User: The target is a PRC-barrel domain containing protein from Streptomyces.

Target sequence: MSDSSRGQAPHGTAPPDAAEAKVDDLGVGALVVDESRQRLGRIMGCYLSRVHLRPPQGGTEWQVSPEYVRPARPEEIVSVPSQTRGRTS

Starting antibody Fv, numbered sequentially along each chain: VH: EVKLEESGGGLVQPGGSMKLSCATSGFTLSDYIMDWVRQSPEKGLEWVAEIDSKDNRGATYYAESVKGRFTISRDDSKRRVYLQMNTLRAEDTGIYYCTGNPNIDYYFAYWGQGTLVTVSA VL: DVVMTQTPLSLPVSLGNQASISCRSSQSLSKFSNLAQRHWYLQKPGQSPKLLIYKVSNRFSGVPDRFSGSGSGTDFTLKISRVEAEDLGVYFCSQVTSNSLTFGSGTKLEIK

This is the structural model for those sequences.
Amino acid sequence: MSDSSRGQAPHGTAPPDAAEAKVDDLGVGALVVDESRQRLGRIMGCYLSRVHLRPPQGGTEWQVSPEYVRPARPEEIVSVPSQTRGRTS
Amino acid sequence: EVKLEESGGGLVQPGGSMKLSCATSGFTLSDYIMDWVRQSPEKGLEWVAEIDSKDNRGATYYAESVKGRFTISRDDSKRRVYLQMNTLRAEDTGIYYCTGNPNIDYYFAYWGQGTLVTVSA
Amino acid sequence: DVVMTQTPLSLPVSLGNQASISCRSSQSLSKFSNLAQRHWYLQKPGQSPKLLIYKVSNRFSGVPDRFSGSGSGTDFTLKISRVEAEDLGVYFCSQVTSNSLTFGSGTKLEIK
Repeated sequence: MSDSSRGQAPHGTAPPDAAEAKVDDLGVGALVVDESRQRLGRIMGCYLSRVHLRPPQGGTEWQVSPEYVRPARPEEIVSVPSQTRGRTS
Repeated sequence: EVKLEESGGGLVQPGGSMKLSCATSGFTLSDYIMDWVRQSPEKGLEWVAEIDSKDNRGATYYAESVKGRFTISRDDSKRRVYLQMNTLRAEDTGIYYCTGNPNIDYYFAYWGQGTLVTVSA
Repeated sequence: DVVMTQTPLSLPVSLGNQASISCRSSQSLSKFSNLAQRHWYLQKPGQSPKLLIYKVSNRFSGVPDRFSGSGSGTDFTLKISRVEAEDLGVYFCSQVTSNSLTFGSGTKLEIK
């Protein structure tokens, strides 16, 4: 792997930002678990290499490092009420 | 009134260590996201480190230039935020500001007056 | 990394006149981020920076309504409708993208 990922490049661009890659892979609106807090959330986007999550029913967002984000398991999803995409704020 | 007051800066040789403190008042520290931002003539303003609120388990984040060398921490009962700086380099020279924000929108709502850190042989 | 180009670097202005300061990001925001993470600060001589405008156009508490912010695409602008002596100092923009937090280099506002 190239050393440019450590911010050594003159322009400061890191090839694949882990948070951006995670959000691209799972999708905005996906149900995930924040393993650092054991908390279910819905992906809202990413900023400063951090994934932003919101409670599944809506509410106050929080941030988390991408390494702690994984897709929710089916049994974890079943406990979430039927959900409207992108409508909660 | 929100107040932030940094202390602990001074002259230190390269490779040395220093711990900055930020005394806070006028708000509930545990509800706030707290950051350190530094300012130098060469690089201007530069974000350094962040510690999240207690509700978000005080998660910490660092600029790549300081990762592994600096540690941000908080003691909500003492109303203080700290920045432990190890393996200091000349490029770490600057005025260090403590900043606070109750929101995760990455602006720095409140600033202290700063403490000068000079890393020089 | 994202380069923030702030213009002008020096802005001499007569009291009572309008001032306009611009920042341009070298990078379009990703589809996973939005334009709202753009902010403005003023550092008066001998003081720390203070927040003026957050999230493009919101005035922070205590900021006079002669300050306004706007932006679209890679550009955002701070305007001061009638410059007063207390407005003198260095203005900084900032932006957060999916992977960076960057400040502009500053614009020194001074009396002509």

All structures and outcomes here are computed, not measured by experiment.

The first variant changes heavy Tyr106 to Phe, light Ser98 to Gly and light Ser100 to His. Tyr106 hydrogen-bonds to target His52 and Gln63, Ser98 pairs backbones with target Leu48 and Ser49, and Ser100 grazes that leucine. Is this a stronger binder than the start, or a weaker one?

Expert: A far weaker one is predicted, with no reliable pose. Phenylalanine lacks tyrosine's hydrogen-bonding hydroxyl and glycine may loosen light CDR3, but the effects cannot be separated.

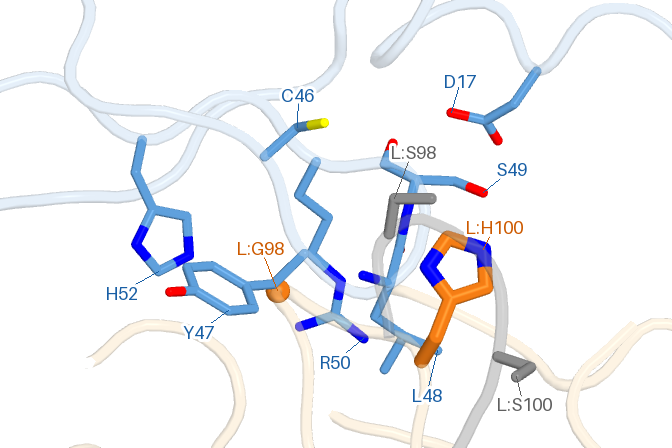
Light Ser98 to Gly and Ser100 to His are overlaid on the starting pose near target Leu48 and Ser49, with old side chains gray, new ones orange and target residues blue. In every panel, a dashed line is a polar contact in that particular model; a bond that most other predictions lack is treated as absent in the text.

User: Heavy Ile104 rests against target His52, Glu61 and Trp62, and light Asn99 against target Asp17. How would Ile104 to Tyr with Asn99 to Met change the interaction?

Expert: It would weaken it greatly, by prediction. The pose shifts, with Tyr104 against target Trp62 and Gln63, and Met99 against target Asp17 and Glu20. Either larger side chain might force that move.

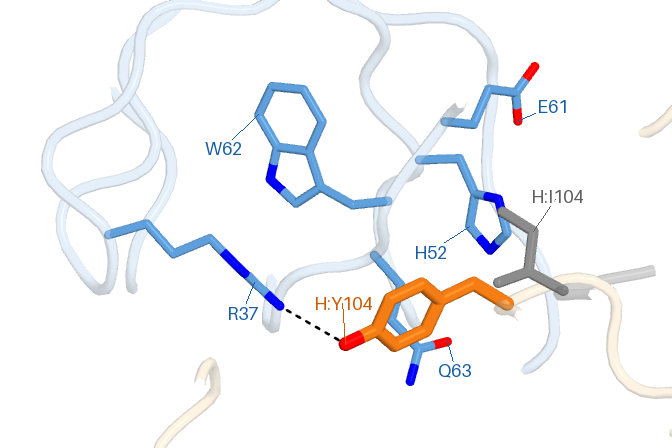
Heavy Ile104 to Tyr is shown near target His52, Trp62 and Gln63.

User: Light Leu101 lies against target Leu48, which light Ser100 only brushes. Is Ser100 to Gly with Leu101 to Ile deleterious?

Expert: Yes, it is predicted to be severely deleterious, and no dependable pose emerges. Added flexibility or branching near the backbone could distort the loop beside target Leu48.

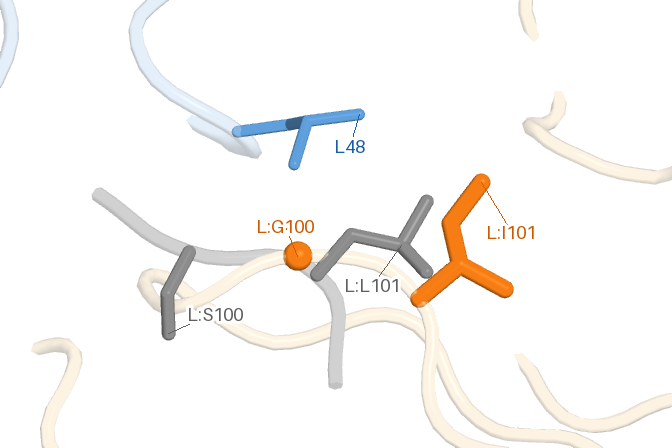
Light Ser100 to Gly and Leu101 to Ile appear beside target Leu48.

User: Light Phe32 contacts target Glu20, Val23, Asp24 and Cys46, while light Asn99 meets target Asp17. Describe the change in predicted affinity from mutating both to Leu.

Expert: Predicted affinity falls. Leu99 touches target Asp17 and Glu20, but Leu32 makes no lasting contact, and light Ser33 loses its hydrogen bond to target Cys46. The aromatic ring probably spans the target's helix and strand better than leucine does.

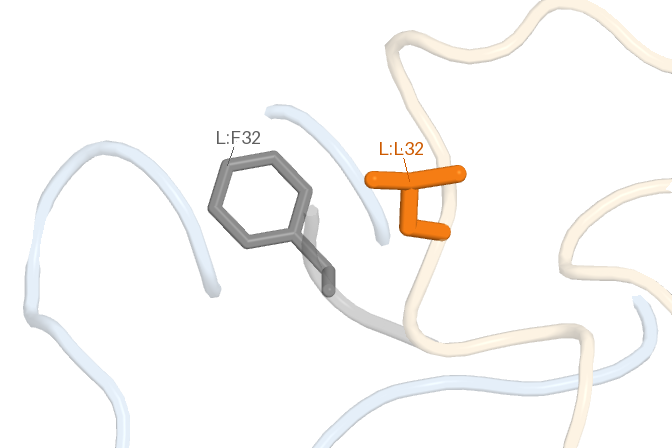
Light Phe32 to Leu is shown with the old binder overlaid on the new pose and no target residue close enough to draw.

User: Heavy Ile104 sits against target His52, Glu61 and Trp62, and light Ser98 against target Glu20 and Cys46. Does Ile104 to Lys with Ser98 to His do anything to binding at all?

Expert: Yes, it weakens predicted binding. Lys104 only skims the target, and His98 keeps the backbone bonds but leaves target Cys46. Poorer packing at either site is a plausible cause.

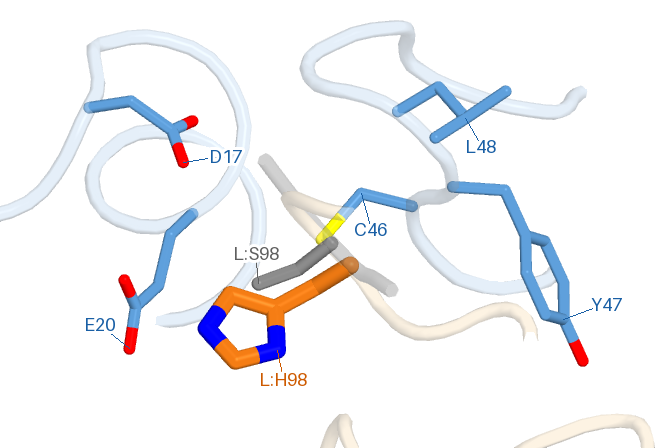
Light Ser98 to His appears near target Glu20, Cys46 and Leu48.

User: Heavy Asn56 hydrogen-bonds to target Arg37, and light Asn34 to target Tyr47. Describe how the variant with Asn56 to Gly and Asn34 to Pro binds compared with the start.

Expert: It is predicted to bind more tightly and becomes the current lead. Both new residues make only glancing contact, but heavy Asp55 gains a salt bridge and a backbone hydrogen bond to target Arg37. Glycine may let heavy CDR2 turn toward that arginine, while proline may stiffen light CDR1; neither is tested alone.

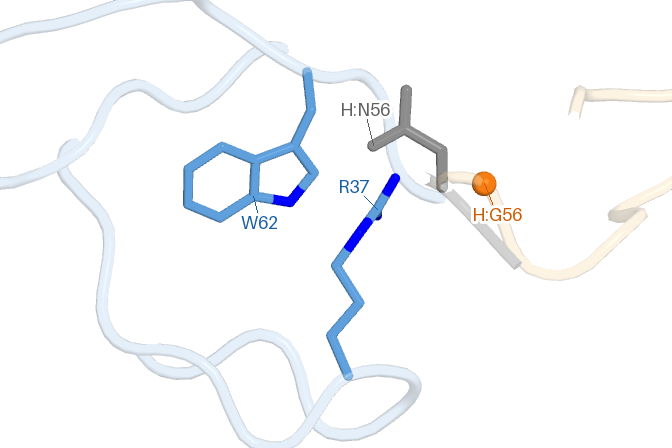
Heavy Asn56 to Gly is shown with target Arg37 and Trp62.

User: Next come heavy Asp52 to Tyr and light Phe32 to His. Asp52 hydrogen-bonds to target Gln63, and Phe32 covers target Val23 and its neighbours. Is this a stronger or weaker binder than the current lead?

Expert: A much weaker one is expected, with no trustworthy pose. Tyrosine may crowd a small polar site, and histidine may be too polar to replace phenylalanine.

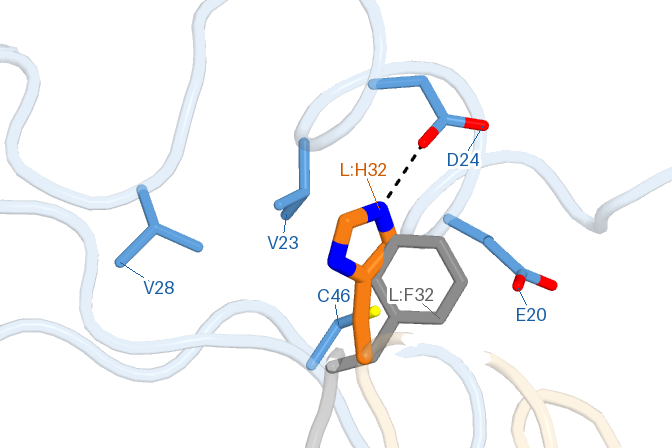
Light Phe32 to His appears among target Glu20, Val23, Asp24 and Cys46.

User: Heavy Tyr106 hydrogen-bonds to target His52 and Gln63, and light Ser98 now to target Glu20. How would Tyr106 to Phe with Ser98 to Trp change the interaction?

Expert: It would sharply weaken the modelled interaction, leaving the pose uncertain. Losing either hydroxyl could matter, as could tryptophan's bulk.

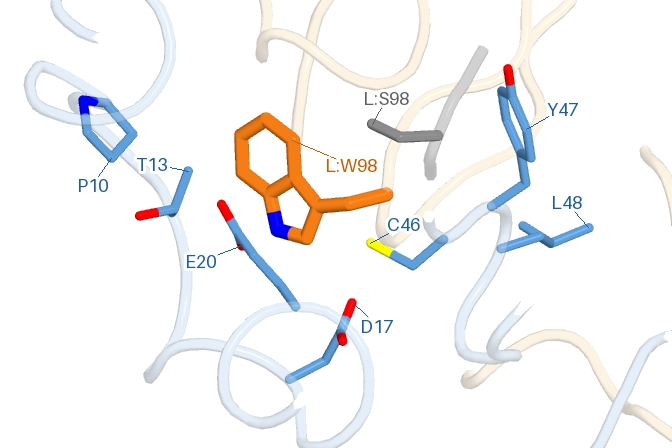
Light Ser98 to Trp is shown near target Asp17, Glu20 and Cys46.

User: Light Ser98 and Asn99 both hydrogen-bond to target Glu20. Is Ser98 to Trp with Asn99 to Thr deleterious?

Expert: Yes, strongly so in the prediction. Trp98 retains the backbone pairing, but both new residues touch target Asp17 and lose Glu20. Heavy Asp55 also loses its salt bridge. I suspect the large ring fits poorly, though this pair cannot establish that.

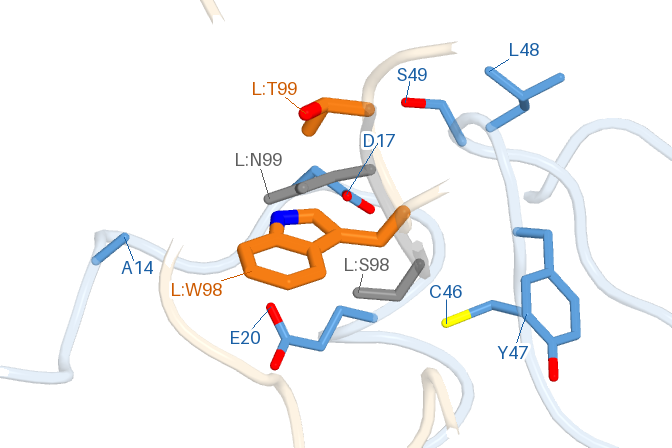
Light Ser98 to Trp and Asn99 to Thr appear near target Asp17, Glu20 and Leu48.

User: Heavy Ile104 contacts target His52 and Glu61 through Gln63, light Lys31 forms a salt bridge with target Asp24, and light Leu35's backbone bonds to target Tyr47. What happens to predicted affinity with Ile104 to Tyr, Lys31 to Arg and Leu35 to Tyr?

Expert: Predicted affinity rises, and all three enter the current lead. Tyr104 hydrogen-bonds to target Arg37 and lies against Trp62 and Gln63, while light Arg31 and Tyr35 preserve the earlier contacts. The new bond may help, but the same tyrosine fares badly alongside light Met99 in the starting design, so context seems to matter.

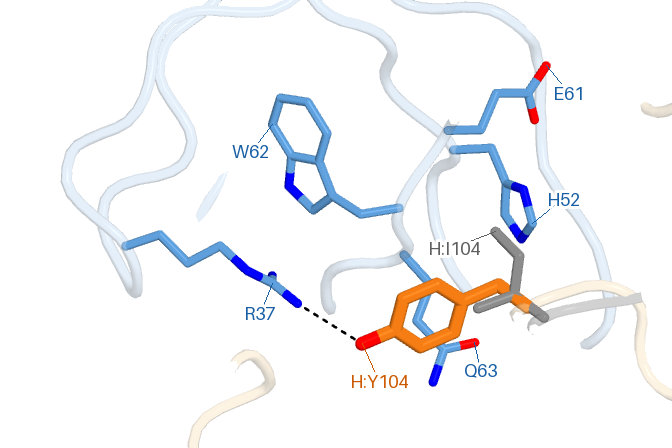
Heavy Ile104 to Tyr is shown with target Arg37, Trp62 and Gln63.

User: Light Tyr35 bonds to target Tyr47, and light Asn99 now only brushes target Asp17, Glu20, Leu48 and Ser49. Does Tyr35 to Leu with Asn99 to Ala do anything to binding?

Expert: Yes, it weakens computed binding. Leu35 keeps the backbone bond and Ala99 still grazes the target, so the contacts do not explain the loss.

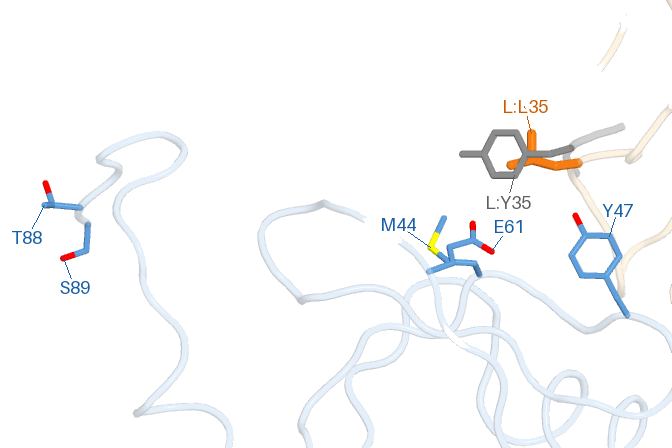
Light Tyr35 to Leu appears near target Met44, Tyr47 and Glu61.

User: Heavy Glu50 forms a salt bridge with target Arg50 and a hydrogen bond with Gln63, while heavy Tyr104 bonds to target Arg37. How does Glu50 to Trp with Tyr104 to Glu compare with the current lead?

Expert: It is predicted to bind far more weakly. In a shifted pose, Trp50 meets target Leu48 and Arg50, Glu104 meets target Thr60, and heavy Asp52 and Asp55 lose their polar bonds. The new packing apparently cannot replace that network.

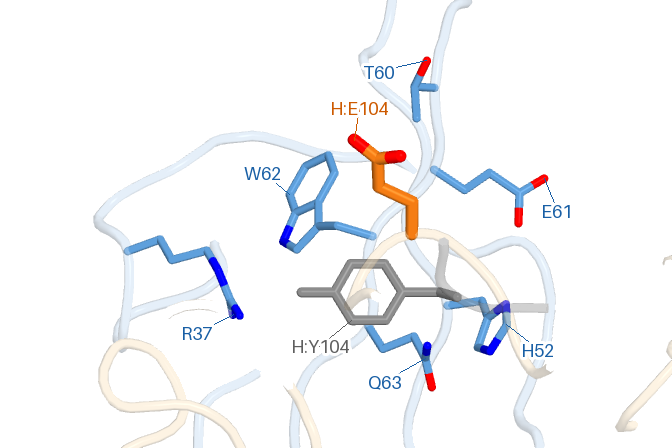
Heavy Tyr104 to Glu is shown near target Arg37, Thr60 and Trp62.

User: Heavy Tyr104 engages target Arg37, Trp62 and Gln63, and light Arg31 pairs with target Asp24. Does Tyr104 to Asn with Arg31 to Tyr give a stronger binder or a weaker one?

Expert: A far weaker one, by prediction, without a settled pose. Lost aromatic packing, the lost positive charge, or both could be responsible.

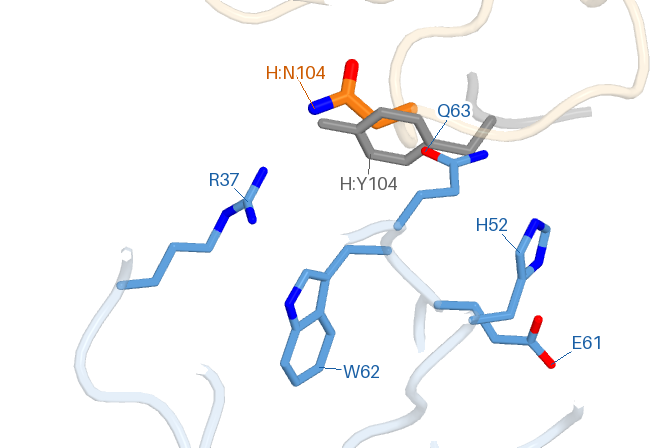
Heavy Tyr104 to Asn appears with target Arg37, Trp62 and Gln63.

User: Heavy Glu50 holds target Arg50 and Gln63, while heavy Gly56 skims target Arg37. How would Glu50 to Tyr with Gly56 to Ser change the interaction?

Expert: It would be expected to weaken it greatly, and no reliable pose results. Tyrosine cannot supply the salt bridge, and serine may restrict a turn that glycine allows.

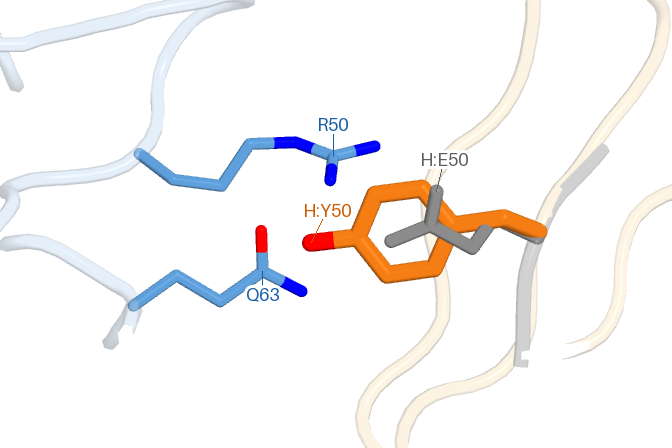
Heavy Glu50 to Tyr is overlaid on the earlier pose beside target Arg50 and Gln63.

User: Heavy Pro102 has no persistent target contact, and light Asn99 has only faint ones, including target Asp17 and Glu20. Is Pro102 to Thr with Asn99 to Thr deleterious?

Expert: No, it is predicted to be advantageous, and both join the current lead. Thr99 settles against target Asp17 and Glu20, while Thr102 stays out of steady contact and might act through loop shape. Either could supply the gain. Thr99's success here also points toward light Trp98 as the problem in their earlier pairing.

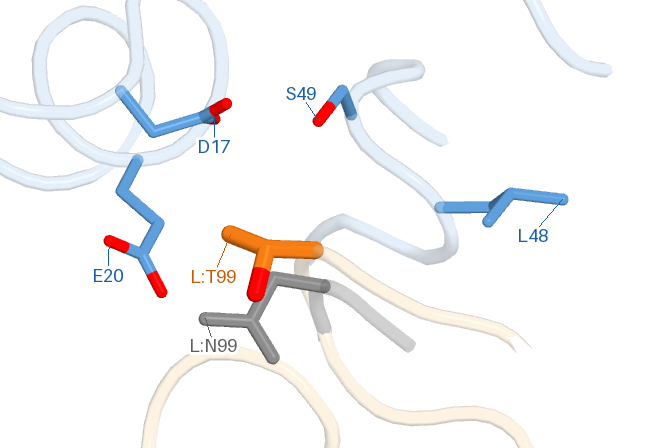
Light Asn99 to Thr is shown near target Asp17 and Glu20.

User: Heavy Tyr106 nestles against target Tyr47, Leu48 and His52, and light Ser98 bonds to target Glu20, Leu48 and Ser49. Describe the change in predicted affinity from Tyr106 to Val with Ser98 to Gln.

Expert: Predicted affinity falls steeply, with no credible pose. Valine probably lacks tyrosine's reach, and glutamine may be too long for serine's place.

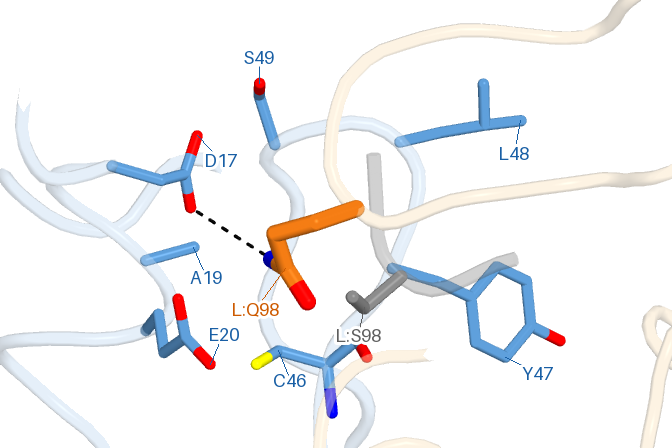
Light Ser98 to Gln appears near target Glu20, Cys46 and Leu48.

User: Heavy Asp52 and Tyr106 both hydrogen-bond to target Gln63, and light Ser98 to target Glu20. Does combining Asp52 to Asn, Tyr106 to Arg and Ser98 to Arg do anything to binding?

Expert: Yes, it drastically weakens predicted binding and leaves the pose unresolved. The mutations may disrupt those bonds, and the added positive charge could repel target Arg50.

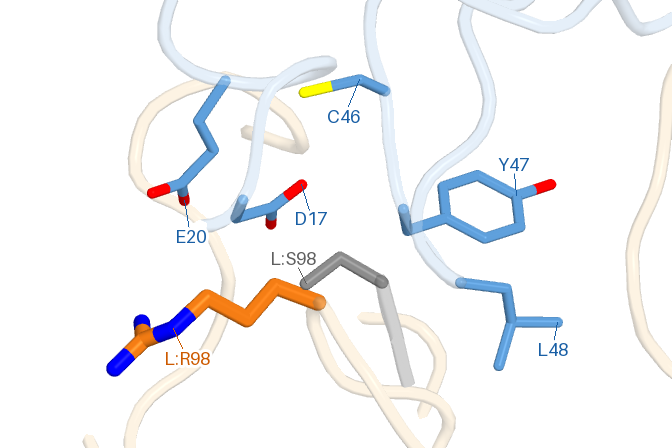
Light Ser98 to Arg is shown near target Asp17, Glu20 and Cys46.

User: Which design is best overall?

Expert: It carries heavy Asn56 to Gly, Pro102 to Thr and Ile104 to Tyr, with light Lys31 to Arg, Asn34 to Pro, Leu35 to Tyr and Asn99 to Thr. Its predicted binding is far better than the start's, and its interface is confidently modelled.

Final sequence: VH: EVKLEESGGGLVQPGGSMKLSCATSGFTLSDYIMDWVRQSPEKGLEWVAEIDSKDGRGATYYAESVKGRFTISRDDSKRRVYLQMNTLRAEDTGIYYCTGNTNYDYYFAYWGQGTLVTVSA VL: DVVMTQTPLSLPVSLGNQASISCRSSQSLSRFSPYAQRHWYLQKPGQSPKLLIYKVSNRFSGVPDRFSGSGSGTDFTLKISRVEAEDLGVYFCSQVTSTSLTFGSGTKLEIK

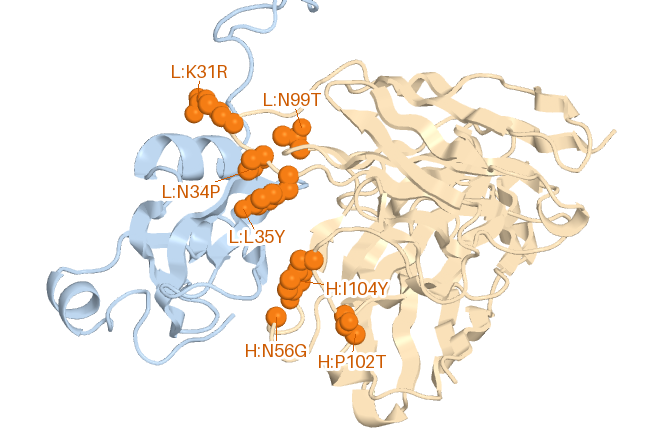
The final complex shows the target in pale blue, the binder in pale orange and the mutated side chains as orange spheres.

User: What does this target want from a binder?

Expert: The predictions favor surrounding target Tyr47 and Leu48, with light Thr97 and Ser98 pairing backbones with that leucine and light Leu101 against it. Heavy 106 appears to need tyrosine for packing and hydrogen bonds, and light 98 a small serine that bonds to target Glu20. Toward the target's helix, they favor phenylalanine at light 32, a positive charge at light 31 facing target Asp24, and threonine at light 99.

On the heavy chain, they favor acidic residues at 50, 52 and 55, facing target Arg50, Gln63 and Arg37 respectively. Glycine at heavy 56 and tyrosine at heavy 104 suit this arrangement alongside their companion mutations.

They disfavor replacing heavy Tyr106, light Ser98 or light Phe32, putting aromatics at heavy 50 or 52, and introducing glycine at light 98 or 100. Every variant changes several residues, so each preference for a single position remains an inference.